# Designing a minibinder for a bacterial acetyltransferase

Acidic, basic and oily side chains lie close together at this site on bacterial [ribosomal protein bS18]-alanine N-acetyltransferase. A binder has to cover nonpolar surface without stranding charged groups away from water or a partner. All structures and binding outcomes here were computed, and none was measured in a laboratory.

Target sequence: MCWRALSPADLPVLESLEALCFSDPWTPAALAAALGEHTGLALGLPGGRFGLQAFALGRVVLDDAELHSIAVDPEERGQGLGRRLLRVFCEQARARGARHLFLEVRSENAVALGLYRSEGFVRLRELPDYYGPGQHGLAFVLPLDRPGAFS

Starting binder, 74 residues: MIIAVYRFILKDGTIIDIILVYEDDKWRIKIVERKDGKVTIYEPLEPFDDEEEAREAFREVQFEYLDRRPKRHS

Predicted complex (target, then binder):
Amino acid sequence: MCWRALSPADLPVLESLEALCFSDPWTPAALAAALGEHTGLALGLPGGRFGLQAFALGRVVLDDAELHSIAVDPEERGQGLGRRLLRVFCEQARARGARHLFLEVRSENAVALGLYRSEGFVRLRELPDYYGPGQHGLAFVLPLDRPGAFS
Amino acid sequence: MIIAVYRFILKDGTIIDIILVYEDDKWRIKIVERKDGKVTIYEPLEPFDDEEEAREAFREVQFEYLDRRPKRHS
């Protein structure tokens, strides 16, 4: 599977995918900031109706990587693209010196939780009301410096 | 010497830089807040003698902004 680095030129496609994937999409300003972030790690899987089937945004600061947003075009779901992009993101984060990858997810998102646990993420803490009143989050961490933590 | 900068934008548009520096033989954490043309700089914690303690504090300070930053879509 071919992947590519994203740049500010990809902003319109990311806006479209965010709007299709999330009920509370990031603003264009937030997406632009993520694409211009010097510590940023922004990756996409080419193809599909927008020229991108999926994207992941995050960053690496010191030895900590963070996954901030990961989205797959709804028309391309069911092909394992989320897992493939997550693994590429881990590889690229490790290449930048990251020893850990952190993420946050809705506690009710059973599909994402299944993915993260199967990829070796471990629950770190609860985030009460993180997504709104009664809408809790969970923080996870994946060690990147162990052999076979991902492949 | 600046070791790391962790930038994010709050829901209200404020730009936050959490900065880990080595200065005056100590590890220091500085916060730079930029809003509506105003810049505020302060140090929320006493300087550290140990880099690892400073790195842990650097991560924990980020959580003080949890309710004020955009939610992540992981």
């Amino acid at each position: 599977m071919c992947w590519r680095a994203l740049s500010p030129a990809d902003l319109p496609v990311l806006e479209s995918l965010e709007a299709l994937c999330f009920s509370d999409p990031w603003t264009p300003a937030a997406l632009a900031a993520a694409l211009g972030e010097h510590t940023g790690l922004a990756l996409g899987l080419p193809g599909g109706r927008f020229g991108l089937q999926a994207f992941a945004l995050g960053r690496v600061v010191l030895d900590d990587a963070e996954l901030h947003s990961i989205a797959v075009d709804p028309e391309e779901r069911g092909q394992g693209l989320g897992r493939r992009l997550l693994r590429v993101f881990c590889e690229q984060a490790r290449a930048r010196g990251a020893r850990h990858l952190f993420l946050e997810v809705r506690s009710e998102n059973a599909v994402a939780l299944g993915l993260y646990r199967s990829e070796g993420f471990v629950r770190l803490r609860e985030l009460p009301d993180y997504y709104g009143p009664g809408q809790h989050g969970l923080a996870f961490v994946l060690p990147l410096d162990r052999p076979g933590a991902f492949s | 010497m600046i070791i790391a900068v962790y930038r994010f934008i709050l829901k209200d548009g404020t730009i936050i830089d959490i900065i880990l520096v080595y200065e005056d033989d100590k590890w220091r954490i500085k916060i730079v807040e930029r809003k509506d043309g105003k810049v505020t700089i302060y140090e929320p914690l006493e300087p550290f003698d140990d880099e690892e303690e400073a790195r842990e504090a650097f991560r924990e300070v980020q959580f003080e902004y949890l309710d004020r930053r955009p939610k992540r879509h992981s």

The starting design could not be placed on the target with confidence. Each trial altered the running best and was compared with it.

## The helix end and the tail

Trial 1, L66I, came out ahead in the prediction and became the running best. With Leu66 in the binder's helix there had been no reliable pose, whereas Ile66 rested against the target's Leu127 and Tyr130. Isoleucine branches closer to the backbone, which may have suited this nonpolar patch.

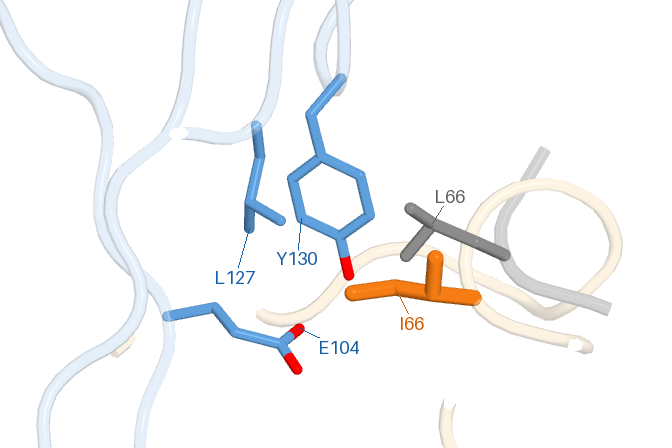
L66I near the target's Glu104, Leu127 and Tyr130, with the old side chain gray, the new one orange and target residues blue. Only one of the repeated predictions is pictured each time, with dashes for its possible hydrogen bonds; the text counts only contacts that most of the models share.

Trial 2, I66L + H73N + S74E, fell far behind in the prediction, with no dependable pose. In the binder's tail, His73 had hydrogen-bonded to the target's Glu18 and Asp24, and the terminal Ser74 had lain against the target's Leu67 and Leu103. Glutamate probably fitted poorly beside those leucines, but the other mutations, including the return to Leu66, could also have been responsible.

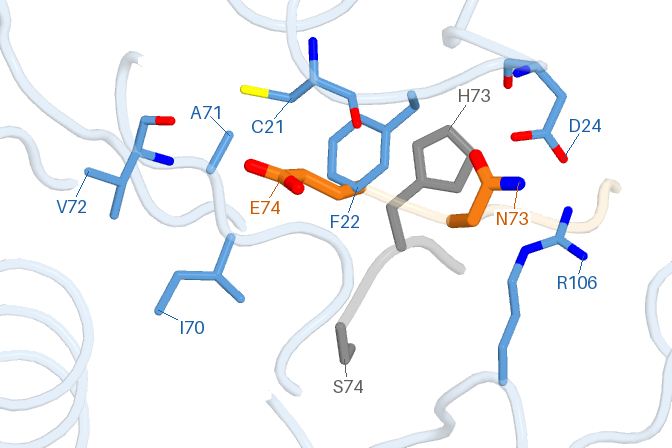
H73N and S74E, laid onto the earlier pose, near the target's Phe22, Asp24, Ile70 and Arg106.

Trial 3, H73R, came out level in the prediction, so histidine stayed. Arg73 formed a salt bridge with the target's Glu18 and kept the backbone hydrogen bonds, but gave up packing on the target's Asp24, Pro25 and Ser69. The gain and losses apparently balanced.

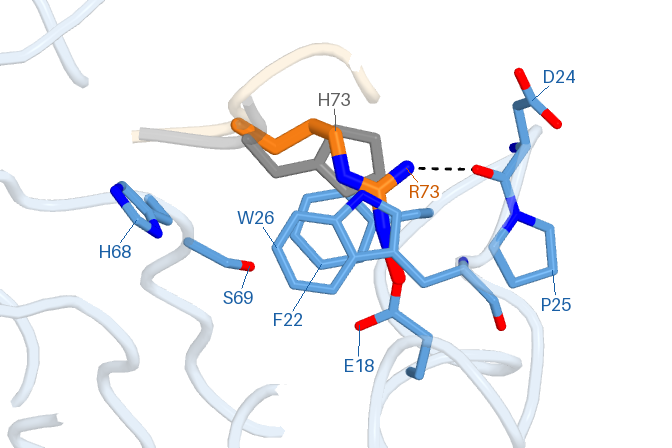
H73R among the target's Glu18, Phe22, Asp24 and Trp26.

## The first strand and the tail

Trial 4, Y6R + F8H + R55H + K71Y, was far less likely to bind, by the model, and could not be placed reliably. In the binder's first strand, Tyr6 had hydrogen-bonded to the target's Arg59 and Glu66, while Phe8 had only grazed that arginine. The binder's Arg55 had paired with the target's Asp63, and its Lys71 had lain on the target's Tyr130 and Tyr131. Putting Arg6 beside a target arginine may have caused repulsion, though no mutation was isolated.

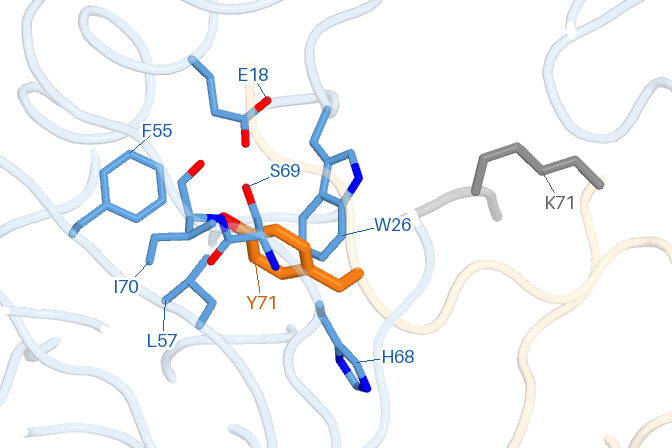
K71Y, laid onto the earlier pose, near the target's Trp26, His68 and Ser69.

With A4M, trial 5 came out behind in the prediction. Ala4, in the binder's first strand, had touched the target's Leu62, and methionine left the pose uncertain. There may have been room only for a small side chain.

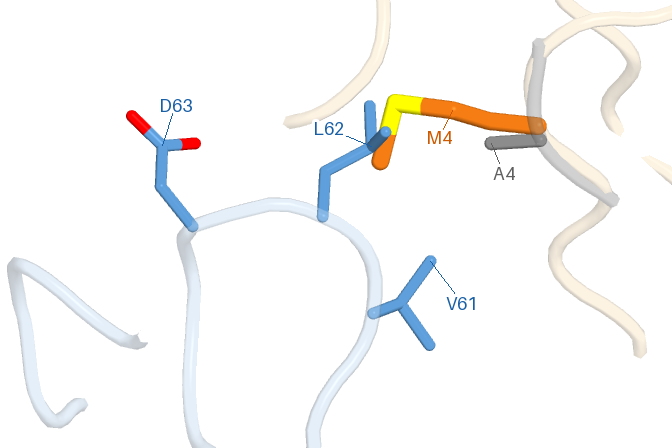
A4M, laid onto the earlier pose, beside the target's Val61, Leu62 and Asp63.

Trial 6, R72F + S74A, came out far ahead in the prediction, and both mutations were kept. The binder's Arg72 had made salt bridges with the target's Glu66 and Glu104, but also sat near the target's positive Arg59. Phe72 packed on both glutamates and the target's His68 without that repulsion. Ala74 lost serine's hydrogen bond to the backbone of the target's Leu67, yet kept its leucine packing and its backbone bonds to the target's Glu104 and Tyr116. Less polar side chains seemed to suit these spots, although their separate effects were unknown.

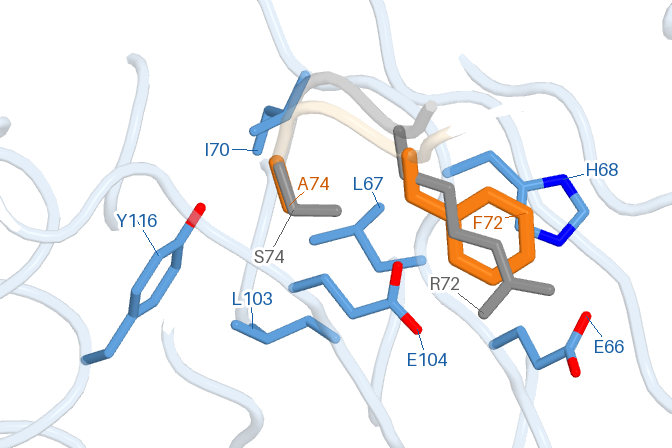
R72F and S74A near the target's Glu66, Leu67, His68, Leu103 and Glu104.

## The outer positions, helix and tail

Trial 7, T40V, left the prediction essentially unchanged and was not kept. Neither side chain, in the binder's fourth strand, made lasting contact with the target.

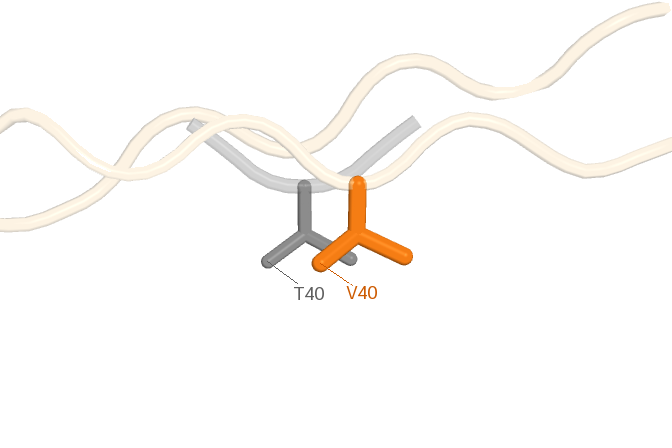
T40V, with no target residue close enough to be drawn.

D67Q, in trial 8, was about as likely to bind, by the model, and was set aside. Asp67 in the binder's helix had just brushed the target's Tyr130. Gln67 hydrogen-bonded to the backbone of the target's Pro128, but the binder's Ile66 lost its backbone bond to Tyr130, perhaps an even exchange.

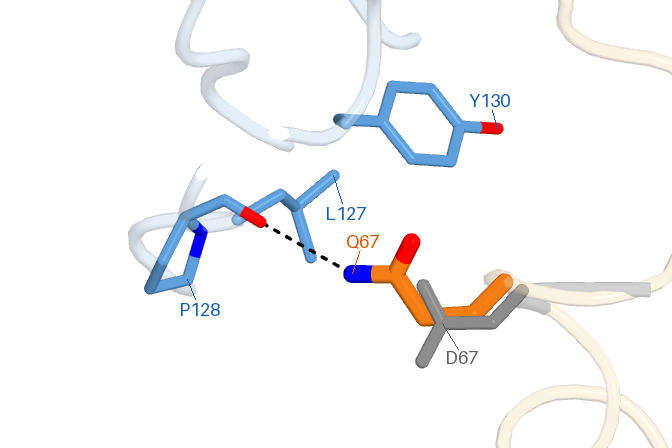
D67Q beside the target's Leu127, Pro128 and Tyr130.

Trial 9, V21A + E51L + E52D + H73R, moved ahead in the prediction and became the running best. Binder positions 21, in the second strand, and 51 and 52, in the helix, had no lasting target contacts before or after. Arg73 replaced histidine's hydrogen bond to the target's Glu18 with a salt bridge, and reached the target's Tyr131 and Asp24 backbone. H73R alone had made no difference in trial 3, so the gain may have depended on the altered tail or on the other mutations.

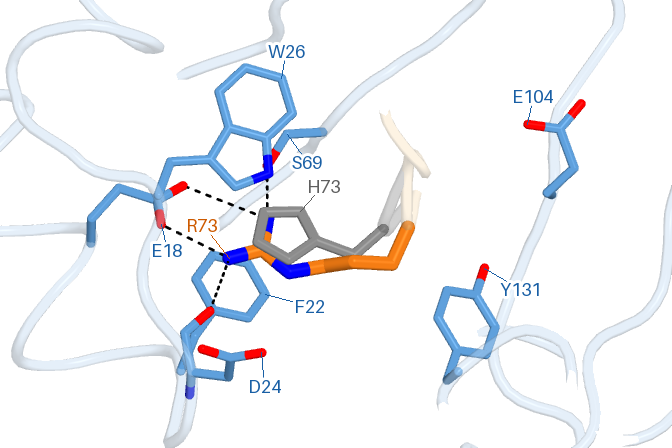
H73R among the target's Glu18, Phe22, Asp24 and Tyr131.

Trial 10, R7D + R55W + F63Q + K71V, was much less likely to bind, by the model, and had no trustworthy pose. The binder's Arg7 had bonded through its backbone to the target's Arg59. Its Arg55, Phe63 and Lys71 had packed on the target's Leu62, Arg125 and Tyr130, respectively. Contacts were disturbed along the whole interface, so no single cause could be assigned.

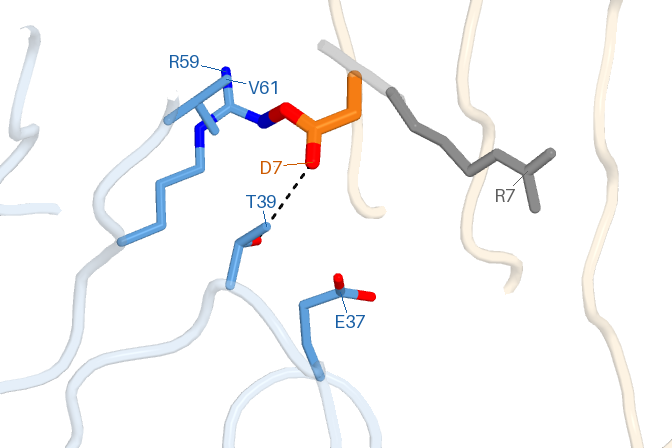
R7D near the target's Glu37, Thr39, Arg59 and Val61.

For R7A + R55Y + F72Y + R73L, trial 11, the prediction dropped far behind the running best. The pose shifted, and the binder's Ala7 packed on the target's Arg59 and Val61, while Tyr55 lost touch with the target. The binder's Tyr72 lacked phenylalanine's contacts with the target's Trp26 and Tyr131. Its Leu73 still packed on the target's Phe22 but could not pair with Glu18 there, plausibly one part of the loss.

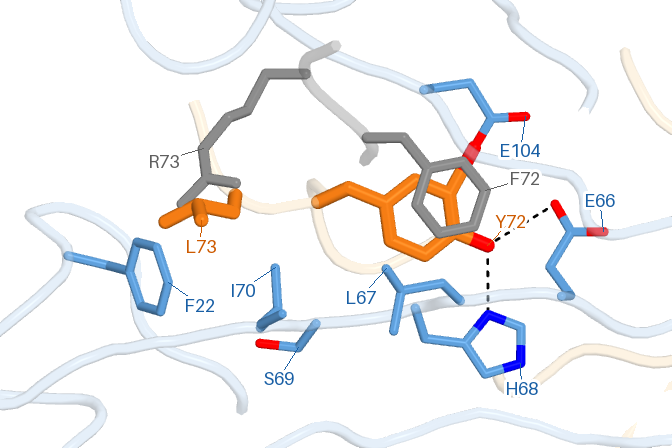
R73L and F72Y, with the old binder laid onto the new pose, near the target's Phe22, His68, Ile70 and Glu104.

## The helix face and its neighbors

Trial 12, L20I + E60Q + F63W, was more likely to bind, by the model, and all three mutations were carried forward. In the binder's helix, Phe63 had packed only on the target's Arg125, whereas Trp63 also covered the target's Phe102, Leu124 and Ala139. The binder's Ile20 settled on the target's Leu62, which Leu20 had only skimmed, and Gln60 gave up a faint contact with Arg125. Broader nonpolar coverage was a plausible reason, though tryptophan was not tested alone.

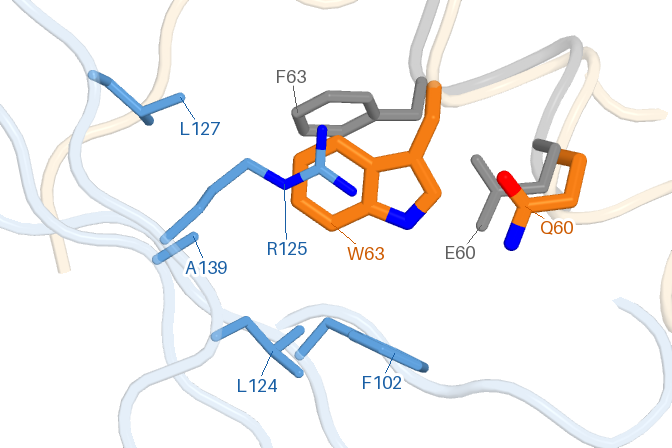
F63W and E60Q near the target's Phe102, Leu124, Arg125 and Ala139.

Trial 13, R7P + D36G + W63A + R73K, came out far behind in the prediction. The binder's Pro7 kept the backbone bond to the target's Arg59, and loop position 36 remained out of contact. Lys73 held the salt bridge with the target's Glu18 but not the one Arg73 had by then with Asp24. The binder's Ala63 lost all of tryptophan's packing, a likely contributor, although proline and glycine could also have unsettled the fold.

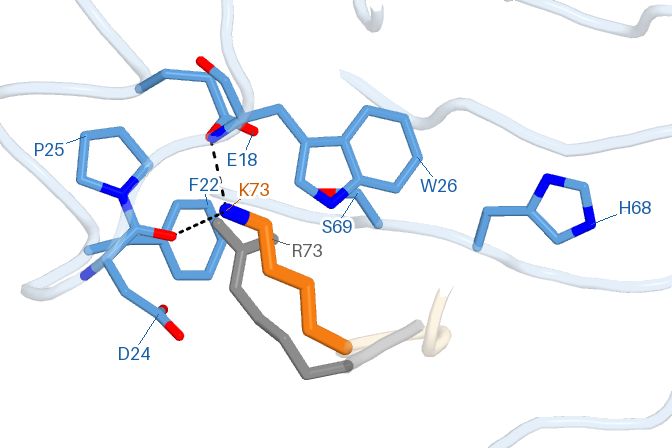
R73K among the target's Glu18, Phe22, Asp24 and Trp26.

The prediction came out even for trial 14, I3K, and isoleucine was retained. Both residues at this position in the binder's first strand packed on the target's Leu62, lysine presumably using its hydrocarbon stem.

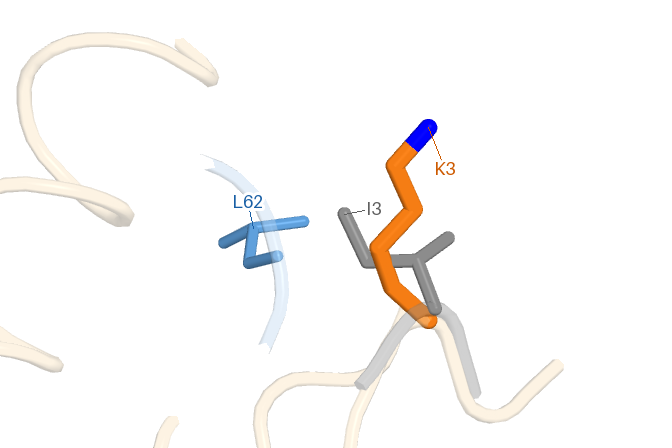
I3K beside the target's Leu62.

In trial 15, F72K made the design less likely to bind, by the model. Lys72 in the binder's tail kept the contacts with the target's His68 and Tyr131, but left the target's Trp26 and touched Glu104 without forming a salt bridge. The binder also lost hydrogen bonds to the target's Tyr130. A flat ring may have held the tail better than a flexible, charged chain.

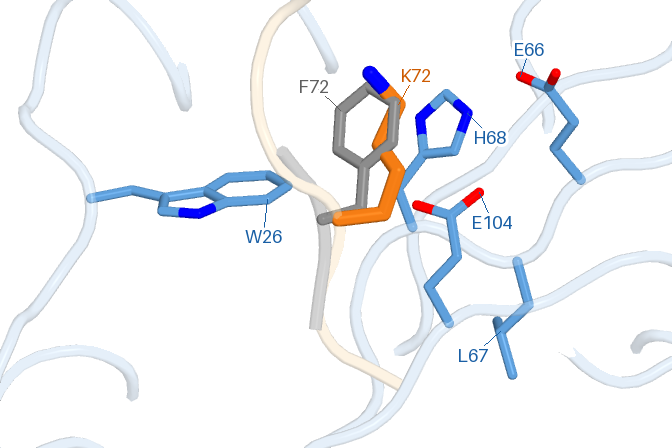
F72K near the target's Trp26, Glu66, His68 and Glu104.

Trial 16, R55K, came out ahead in the prediction and took over as the running best. Arg55 in the binder's helix had packed on the target's Leu62 but lay near the like-charged Arg99. Lys55 kept that packing and formed a salt bridge with the target's Asp63. The same charge, better placed, probably explained the gain.

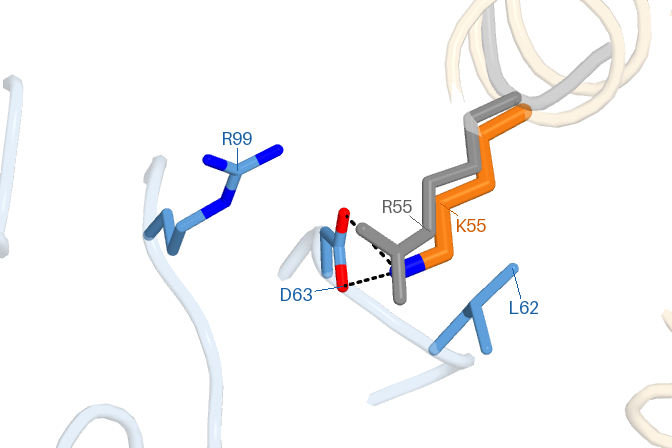
R55K near the target's Leu62, Asp63 and Arg99.

## The terminus and the first strand

Trial 17, I66L + A74E, trailed far behind in the prediction. The binder's Leu66 still packed on the target's Tyr130 and reached Leu127, though it lost its backbone bond. Glu74 left alanine's place beside the target's Leu67 and Leu103 and bonded to the target's Arg106 and Asn109 instead. This suggested that a larger, charged residue did not fit the terminal niche, but here, as in trial 2, Leu66 accompanied it.

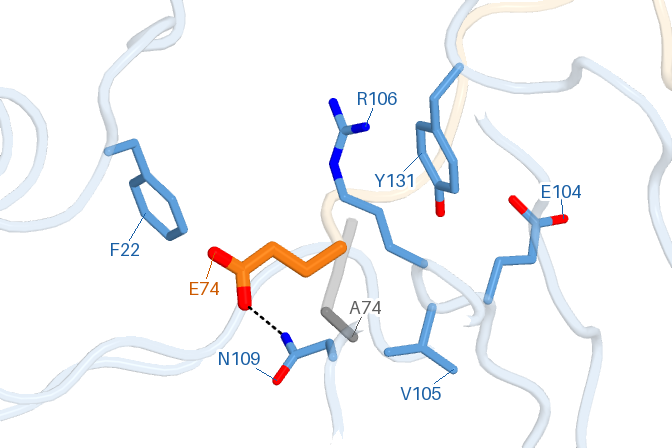
A74E, with the old binder laid onto the new pose, near the target's Glu104, Arg106 and Asn109.

Y6E made the design of trial 18 far less likely to bind, by the model. The binder's Tyr6 had packed on the target's Arg59, Val61 and Glu66 while hydrogen-bonding to both charged residues. Glu6 gained a salt bridge with Arg59, but lost the valine contact and sat near the negative Glu66. A neutral, polar ring apparently served these opposite charges better than an acid did.

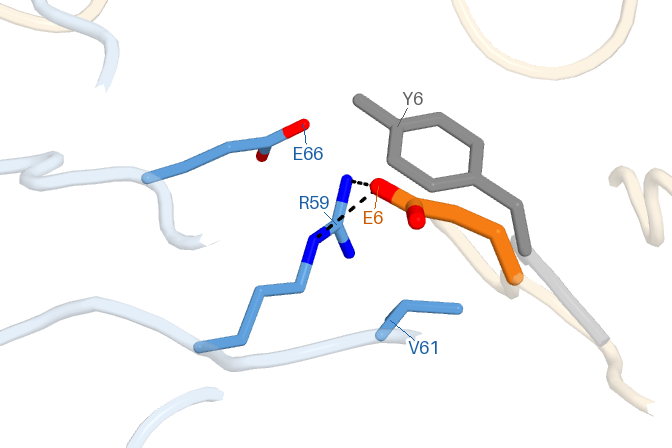
Y6E beside the target's Arg59, Val61 and Glu66.

## What this target wants from a binder

The best design overall came from trial 16. It finished far ahead of the start in the prediction, with a confidently modelled interface.

Final sequence: MIIAVYRFILKDGTIIDIIIAYEDDKWRIKIVERKDGKVTIYEPLEPFDDLDEAKEAFRQVQWEYIDRRPKFRA

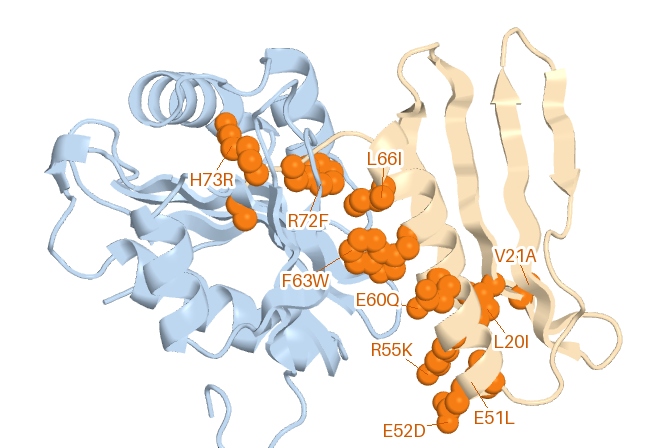
The final complex, with the target pale blue, the binder pale orange and side chains that differ from the start as orange spheres.

In the binder's tail, the predictions favored an aromatic Phe72 against the target's Trp26 and His68, and a small Ala74 beside the target's Leu67 and Leu103. Between them, binder position 73 seemed to need a hydrogen-bond donor for the target's Glu18, with arginine retained and histidine comparable earlier. The tail's backbone supplied further hydrogen bonds.

Along the binder's helix, the favored designs carried Lys55 for the target's Asp63, a broad Trp63 over the target's Leu124, Arg125 and Ala139, and Ile66 on the target's Tyr130. In the binder's first strand, the predictions preferred Tyr6 bridging the target's Arg59 and Glu66, and a small Ala4 against the target's Leu62.

They argued against methionine at binder position 4, glutamate at 6 and lysine at 72. Glutamate at 74, alanine at 63 and leucine at 73 were also suspect, though tested only in combinations. A new salt bridge was most promising when it preserved packing and avoided a neighboring like charge.